# Antibody Fv replacements against a YCII-related domain-containing protein

The target is a YCII-related domain-containing protein from Actinoplanes.

Target sequence: MYLMISTYRAPLEQVDEARTAHLAFVDELQRAGVLVSAGRQDPPVGGILLLDVESEARAHELLADDPYVRQGLADYAATGWLPTRGVLADWKSPTA

Starting Fv, numbered sequentially along each chain: VH: EVQLVESGGGLIQPGGSLRLSCAASGLTVSNYRMSWVRQAPGKGLEWVSVIDLLGNTSYADSVKGRFTISRDNSKNTLYLQMNSLRAEDTAVYYCARQGFTDSSWGQGTLVTVSS VL: DIQMTQSPSSLSASVGDRVTITCQASQDVKKLLNWYQQKPGKAPKLLIYDAKKLQTGVPSRFSGSGSGTDFTFTISSLQPEDIATYYCQQLAEPPLTFGQGTRLEIK

Co-folded model of the target and the binder:
Amino acid sequence: MYLMISTYRAPLEQVDEARTAHLAFVDELQRAGVLVSAGRQDPPVGGILLLDVESEARAHELLADDPYVRQGLADYAATGWLPTRGVLADWKSPTA
Amino acid sequence: EVQLVESGGGLIQPGGSLRLSCAASGLTVSNYRMSWVRQAPGKGLEWVSVIDLLGNTSYADSVKGRFTISRDNSKNTLYLQMNSLRAEDTAVYYCARQGFTDSSWGQGTLVTVSS
Amino acid sequence: DIQMTQSPSSLSASVGDRVTITCQASQDVKKLLNWYQQKPGKAPKLLIYDAKKLQTGVPSRFSGSGSGTDFTFTISSLQPEDIATYYCQQLAEPPLTFGQGTRLEIK
Repeated sequence: MYLMISTYRAPLEQVDEARTAHLAFVDELQRAGVLVSAGRQDPPVGGILLLDVESEARAHELLADDPYVRQGLADYAATGWLPTRGVLADWKSPTA
Repeated sequence: EVQLVESGGGLIQPGGSLRLSCAASGLTVSNYRMSWVRQAPGKGLEWVSVIDLLGNTSYADSVKGRFTISRDNSKNTLYLQMNSLRAEDTAVYYCARQGFTDSSWGQGTLVTVSS
Repeated sequence: DIQMTQSPSSLSASVGDRVTITCQASQDVKKLLNWYQQKPGKAPKLLIYDAKKLQTGVPSRFSGSGSGTDFTFTISSLQPEDIATYYCQQLAEPPLTFGQGTRLEIK
């Protein structure tokens, strides 16, 4: 799994102008079965998407179409993660 | 620069089959939701089919059961298999990537279904 | 399925006129609505995305507004090169339905 942490590169008001399209993009990832979880950071300096994909490169490829990325409002950093505890330790892709 | 190039159109009799191809460059088809959209002569745009990032597909009722969208990621190519063709399937068929902040379209390939 | 009802189906206007085209969705599509221009023999060209945002290179005389179910596309001062058919499309859910189109002519 890949923990994709975004950092906003614009004021929150400007980021929020693209939020409807961003959430529609996140909903598409969820329907496709690659999204384990998503949320906005608190405080709201970015977002976090946990993706079930085969590589860091694949995670970045899919997120290149995020409206926040396309409009220069956010950048993603990736951290690979292997869950060993909690509810995600047994997670299975719903489309696999 | 993104380019989408459709091919495989032509004249076919009713009940026949065709496979359309859409060769992509400047984008990777597996990274995007990809669609086929058609336009009958003198008519409006009609959405036909979509394939998502994991290969899940959806179809307009008018083509369901007759058309199959697919892709070959190794060739970076989208396909539309069209079976049991009818006169009302006569149209220009566009391959499209339709994102939430932009879109890319091919120039279309003409399919004519006529006796 | 979400039905998109576009109005009018055709219109004729003079150079310099303000032109307005409407699109109504049968269900809430939020702001997930695109406007396209299509000239004869050409693929559609995206003008407006996310209901109101201009695509790069699109002249500022084009604008869009609305959210939910009711959307408006406006050309503030019609130019001769704006002769085309215009379409709305919802991107909220498949089938990604189009309006039936509005054919725009110059008087």

All structures and effects described here are computed predictions, plausible but untested by experiment.

## VH isoleucine in place of Leu53

In CDR-H2, VH Leu53 rests against target Leu62. What does changing leucine 53 to isoleucine do?

Result: Predicted affinity is higher, and this variant becomes the parent sequence. Ile53 keeps Leu62 and adds target Ala32 and Val34, so its earlier branching probably suits this hydrophobic patch.

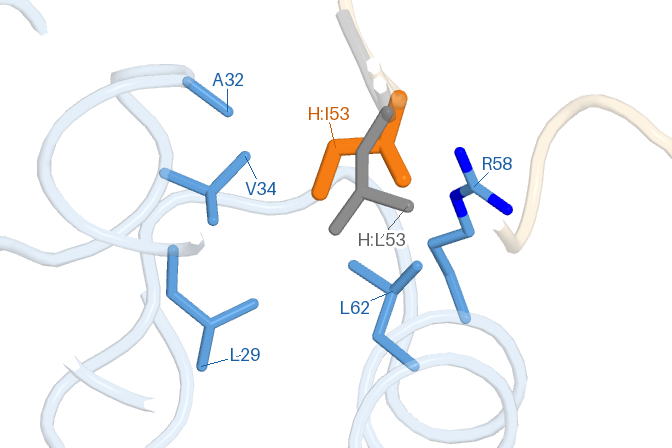
VH leucine 53 (gray) to isoleucine (orange), with target Ala32, Val34 and Leu62 (blue). In every panel, a dashed line is a polar contact in that particular model; the text follows the consensus of the predictions, so the two can differ.

## VL lysine 30 to glutamate

VL Lys30, in CDR-L1, lies against target Thr20. Can its charge be reversed?

Result: The replacement is predicted to impair binding and is dropped. No reliable pose emerges, though repulsion from nearby target Glu17 is one possibility.

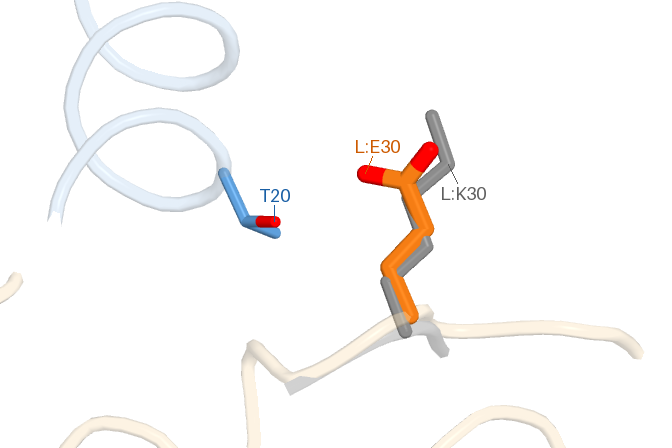
VL lysine 30 to glutamate, with target Thr20.

## VH arginine 33 to lysine

VH Arg33, in CDR-H1, packs against target Glu28 and forms a salt bridge with it. Will lysine serve equally well?

Result: Predicted affinity is much lower, and the pose is uncertain. Arg33 stays. Charge alone seems insufficient, perhaps because arginine reaches farther and offers several hydrogen-bond donors.

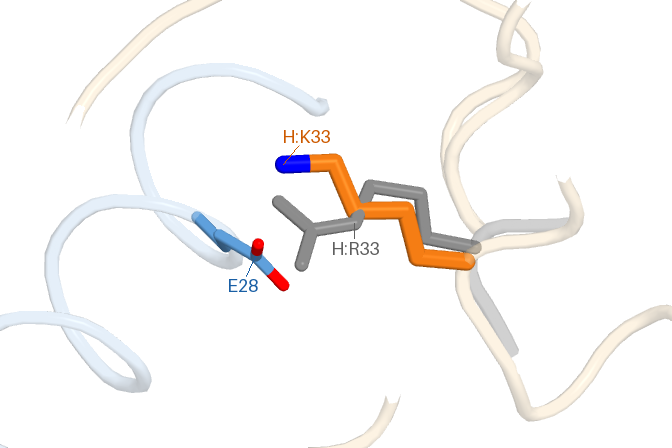
VH arginine 33 to lysine, overlaid on the parent pose, with target Glu28.

## VH serine 30 to arginine

The backbone of VH Ser30, in CDR-H1, hydrogen-bonds to target Arg58. What does a long, positive side chain bring?

Result: Predicted affinity is essentially unchanged, so serine remains. Arg30 keeps the backbone bond and forms a salt bridge with target Glu61, but lies against the similarly charged Arg58, while VH Ile53 loses target Ala32. These effects may cancel.

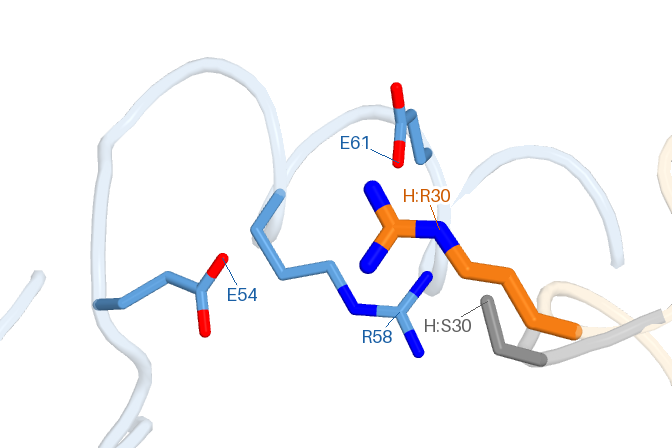
VH serine 30 to arginine, with target Glu54, Arg58 and Glu61.

## VH phenylalanine 100 to leucine

VH Phe100, in CDR-H3, sits against Ala24, Phe25 and Glu28 on a target helix. Is a smaller hydrophobic residue enough?

Result: Leucine is predicted to impair binding severely and is discarded. The model finds no dependable pose; a broad, flat ring probably covers this surface better.

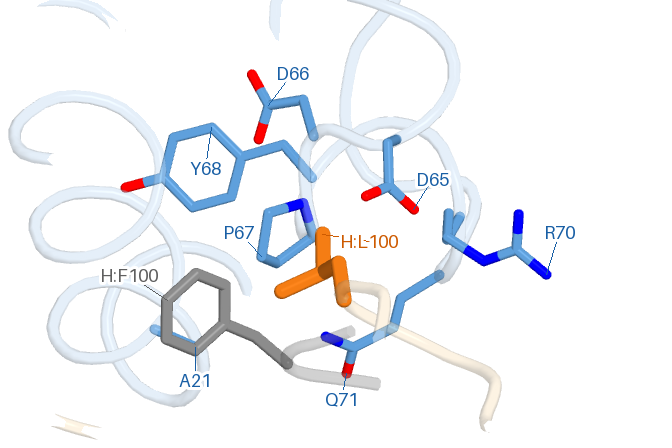
VH phenylalanine 100 to leucine, overlaid on the parent pose, with target Ala21, Asp65 and Pro67.

## VH leucine 54 to phenylalanine

In CDR-H2, VH Leu54 touches target Ala32, Gly33 and Val34, where a helix ends. How does an aromatic ring fare here?

Result: Predicted affinity is far lower, so the parent sequence stands. The pose is unresolved, but the ring may be too bulky for this spot.

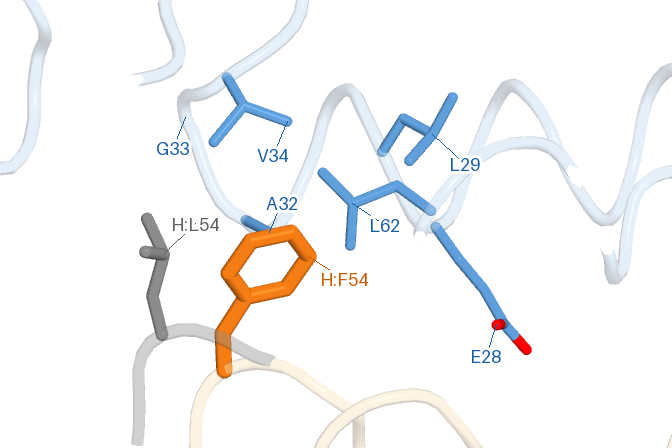
VH leucine 54 to phenylalanine, with target Ala32, Gly33 and Val34.

## VH aspartate 102 to asparagine

VH Asp102, in CDR-H3, makes a salt bridge with target Arg70. What happens with a neutral residue of similar shape?

Result: Binding is predicted to suffer greatly, and aspartate is retained. Although the variant cannot be placed reliably, losing the charge that pairs with Arg70 is the likely cause.

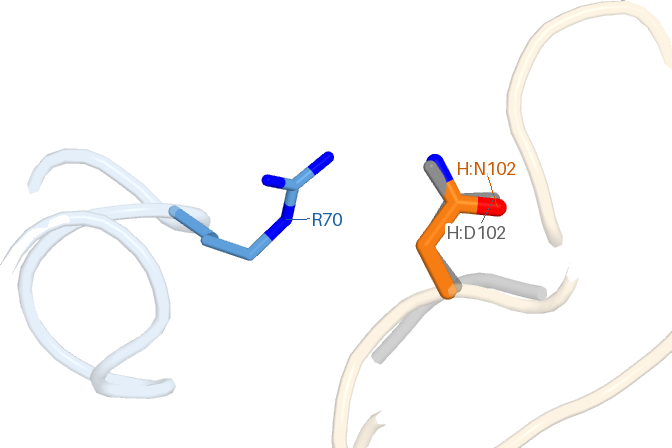
VH aspartate 102 to asparagine, overlaid on the parent pose, with target Arg70.

## VH threonine 101 to phenylalanine

VH Thr101, also in CDR-H3, leans on target Pro67. Aromatic rings often stack on proline, but does one suit this site?

Result: The variant has much lower predicted affinity and no trustworthy pose, and is set aside. There may be too little room beside Pro67.

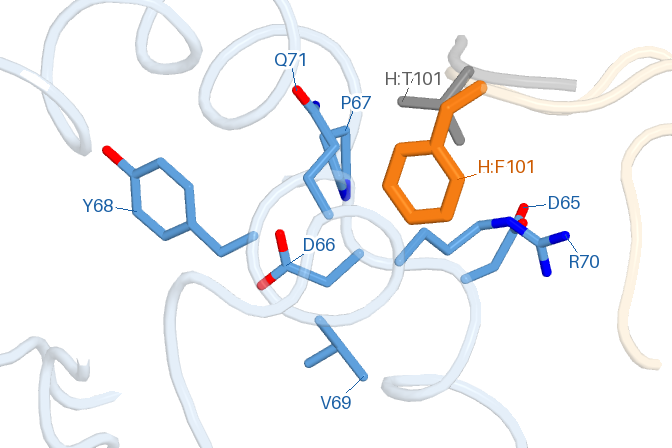
VH threonine 101 to phenylalanine, overlaid on the parent pose, with target Pro67, Arg70 and Gln71.

## VH phenylalanine 100 to serine and VL lysine 53 to arginine

VH Phe100 covers target Ala24, Phe25 and Glu28, while VL Lys53, in CDR-L2, hydrogen-bonds to target Gln71. What follows when both change?

Result: The pair is predicted to impair binding sharply, leaves the pose uncertain and is dropped. Losing the ring is a plausible cause, given the leucine variant, but the arginine's share is unknown.

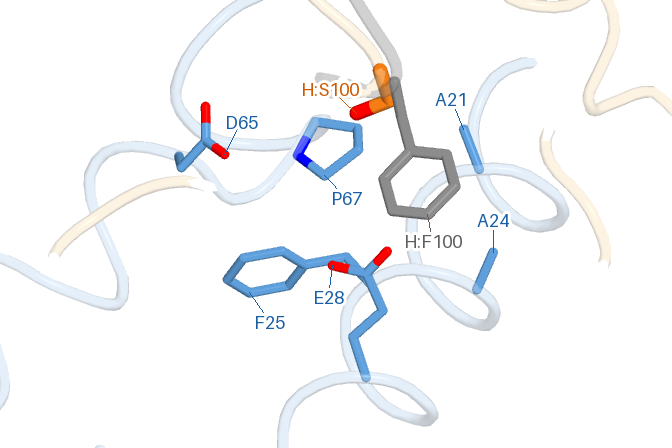
VH phenylalanine 100 to serine, overlaid on the parent pose, with target Ala24, Phe25 and Glu28.

## VH threonine 101 to asparagine

Can a modestly sized polar amide take over the contact between VH Thr101 and target Pro67?

Result: Predicted affinity is lower, though the loss is smaller than with phenylalanine. Threonine stays. No firm pose emerges, but both variants suggest that its compact, branched shape fits best.

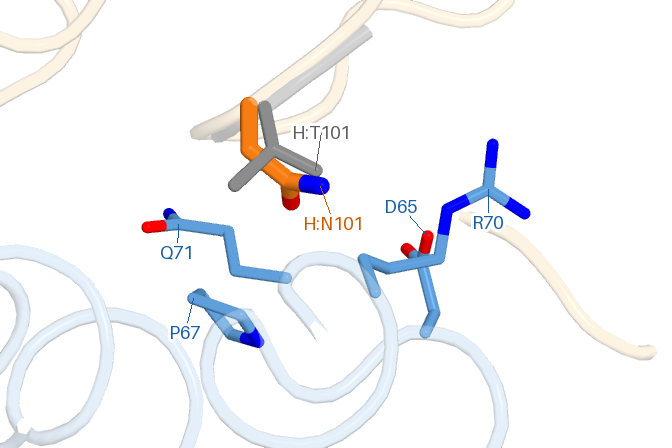
VH threonine 101 to asparagine, with target Pro67, Arg70 and Gln71.

## VH aspartate 52 to leucine and phenylalanine 100 to tyrosine

VH Asp52, in CDR-H2, touches target Ala32, and VH Phe100 meets target Ala24, Phe25 and Glu28. What comes of making the first hydrophobic and giving the second a hydroxyl?

Result: Predicted affinity is far lower, and neither replacement is kept. Without a reliable pose or separate variants, the loss cannot be assigned to either.

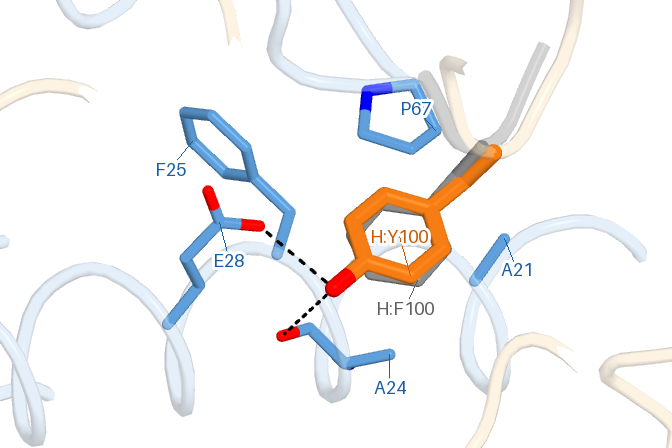
VH phenylalanine 100 to tyrosine, with target Ala24, Phe25 and Glu28.

## VH tyrosine 32 to histidine and VL lysine 31 to threonine

VH Tyr32, in CDR-H1, lies against target Asp65. VL Lys31, in CDR-L1, touches target Thr20 and hydrogen-bonds to the Glu17 backbone. How do two smaller residues compare?

Result: Together they are predicted to improve binding, and both join the parent sequence. His32 hydrogen-bonds to Asp65, while Thr31 only grazes Thr20. The new bond may outweigh the lost one, although neither replacement is tested alone.

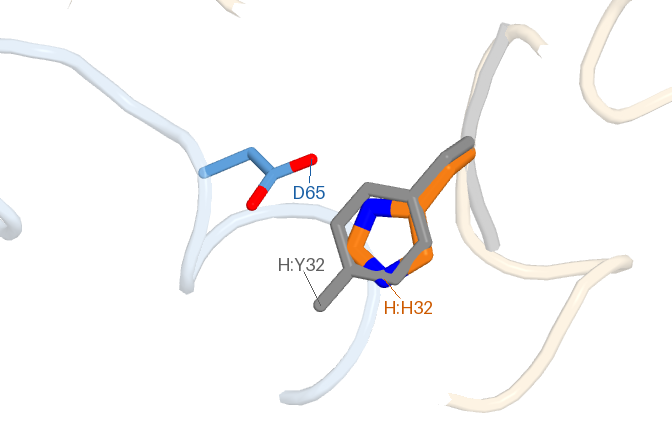
VH tyrosine 32 to histidine, with target Asp65.

## VH serine 30 to arginine and glutamine 98 to phenylalanine

VH Ser30 bonds to target Arg58 through its backbone, and VH Gln98, in CDR-H3, has no stable target contact. What does arginine do with phenylalanine alongside?

Result: Predicted affinity is higher, and both are carried forward. Arg30 still lies against Arg58 but now pairs with target Glu54, and VL Pro94 gains contact with target Arg31. Phe98 makes no lasting target contact. Since arginine alone was neutral in an earlier parent sequence, Phe98 may help indirectly, but the contacts do not settle this.

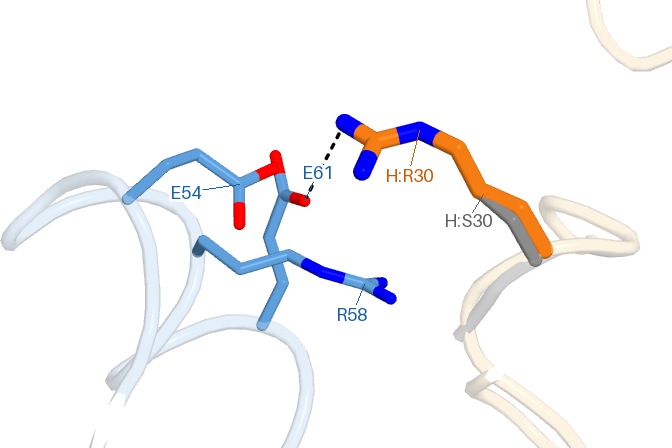
VH serine 30 to arginine, with target Glu54, Arg58 and Glu61.

## VH leucine 54 to threonine

VH Leu54 still rests on target Ala32, Gly33 and Val34. What if it becomes smaller and polar?

Result: Threonine is predicted to improve binding and enters the parent sequence. It touches target Ala32 and Thr95 and hydrogen-bonds to the Ala32 backbone, as VH Asn56 did before. Helix ends expose backbone carbonyls, which may explain why a small donor suits this site better than leucine or phenylalanine.

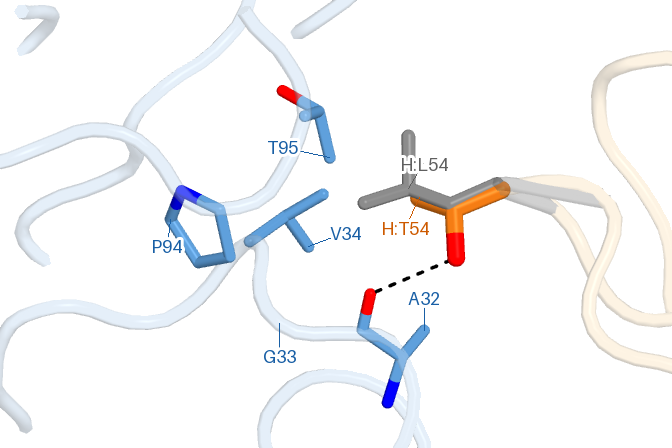
VH leucine 54 to threonine, with target Ala32, Gly33, Val34 and Thr95.

## VH phenylalanine 100 to tryptophan and VL tyrosine 49 to tryptophan

VH Phe100 now contacts target Ala24 and Phe25, and VL Tyr49, in the framework, just brushes target Gln71. What do larger rings do?

Result: Predicted affinity is about the same, and neither is adopted. Trp100 adds target Pro67 and a hydrogen bond to Glu28, and Trp49 settles against Gln71. Losses may offset this: VH Arg33 gives up its Glu28 salt bridge, VH Thr101 loses Gln71, and VL Leu32 loses target Ala21.

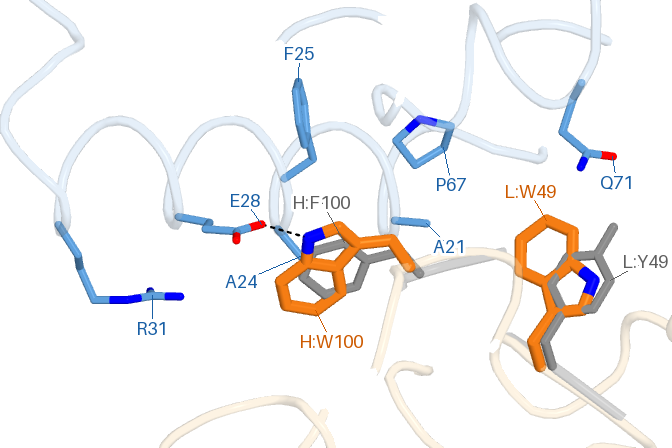
VH phenylalanine 100 and VL tyrosine 49, each to tryptophan, with target Ala24, Phe25, Glu28, Pro67 and Gln71.

## What the predictions favor

The best design carries VH Arg30, His32, Ile53, Thr54 and Phe98, plus VL Thr31. Its modelled interface is confident, and its predicted affinity is far higher than at the start.

Its sequence: VH: EVQLVESGGGLIQPGGSLRLSCAASGLTVRNHRMSWVRQAPGKGLEWVSVIDITGNTSYADSVKGRFTISRDNSKNTLYLQMNSLRAEDTAVYYCARFGFTDSSWGQGTLVTVSS VL: DIQMTQSPSSLSASVGDRVTITCQASQDVKTLLNWYQQKPGKAPKLLIYDAKKLQTGVPSRFSGSGSGTDFTFTISSLQPEDIATYYCQQLAEPPLTFGQGTRLEIK

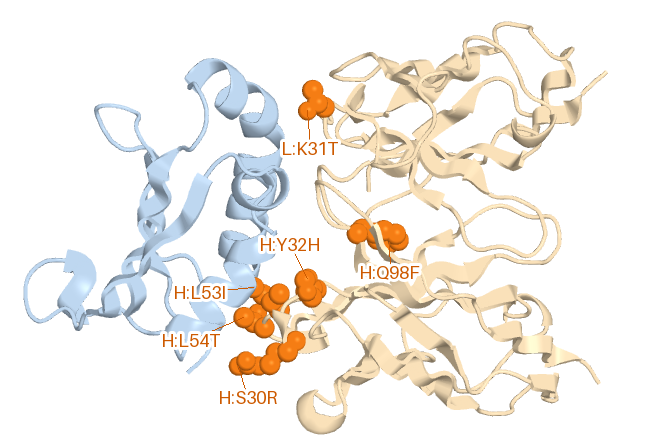
The final complex, target pale blue and binder pale orange, with side chains that differ from the start as orange spheres.

The predictions favor an aromatic ring at VH 100 over target Ala24 and Phe25, isoleucine at VH 53 against Ala32 and Leu62, and compact threonines at VH 54 and 101, facing the Ala32 backbone and Pro67. Around these, VH Arg33 pairs with target Glu28 and VH Asp102 with Arg70, while VH Arg97 and His32 engage Asp65.

They disfavor phenylalanine at VH 54 or 101, asparagine at VH 101 or 102, leucine at VH 100, lysine at VH 33 and glutamate at VL 30. Added contacts appear to offer little when they displace existing ones.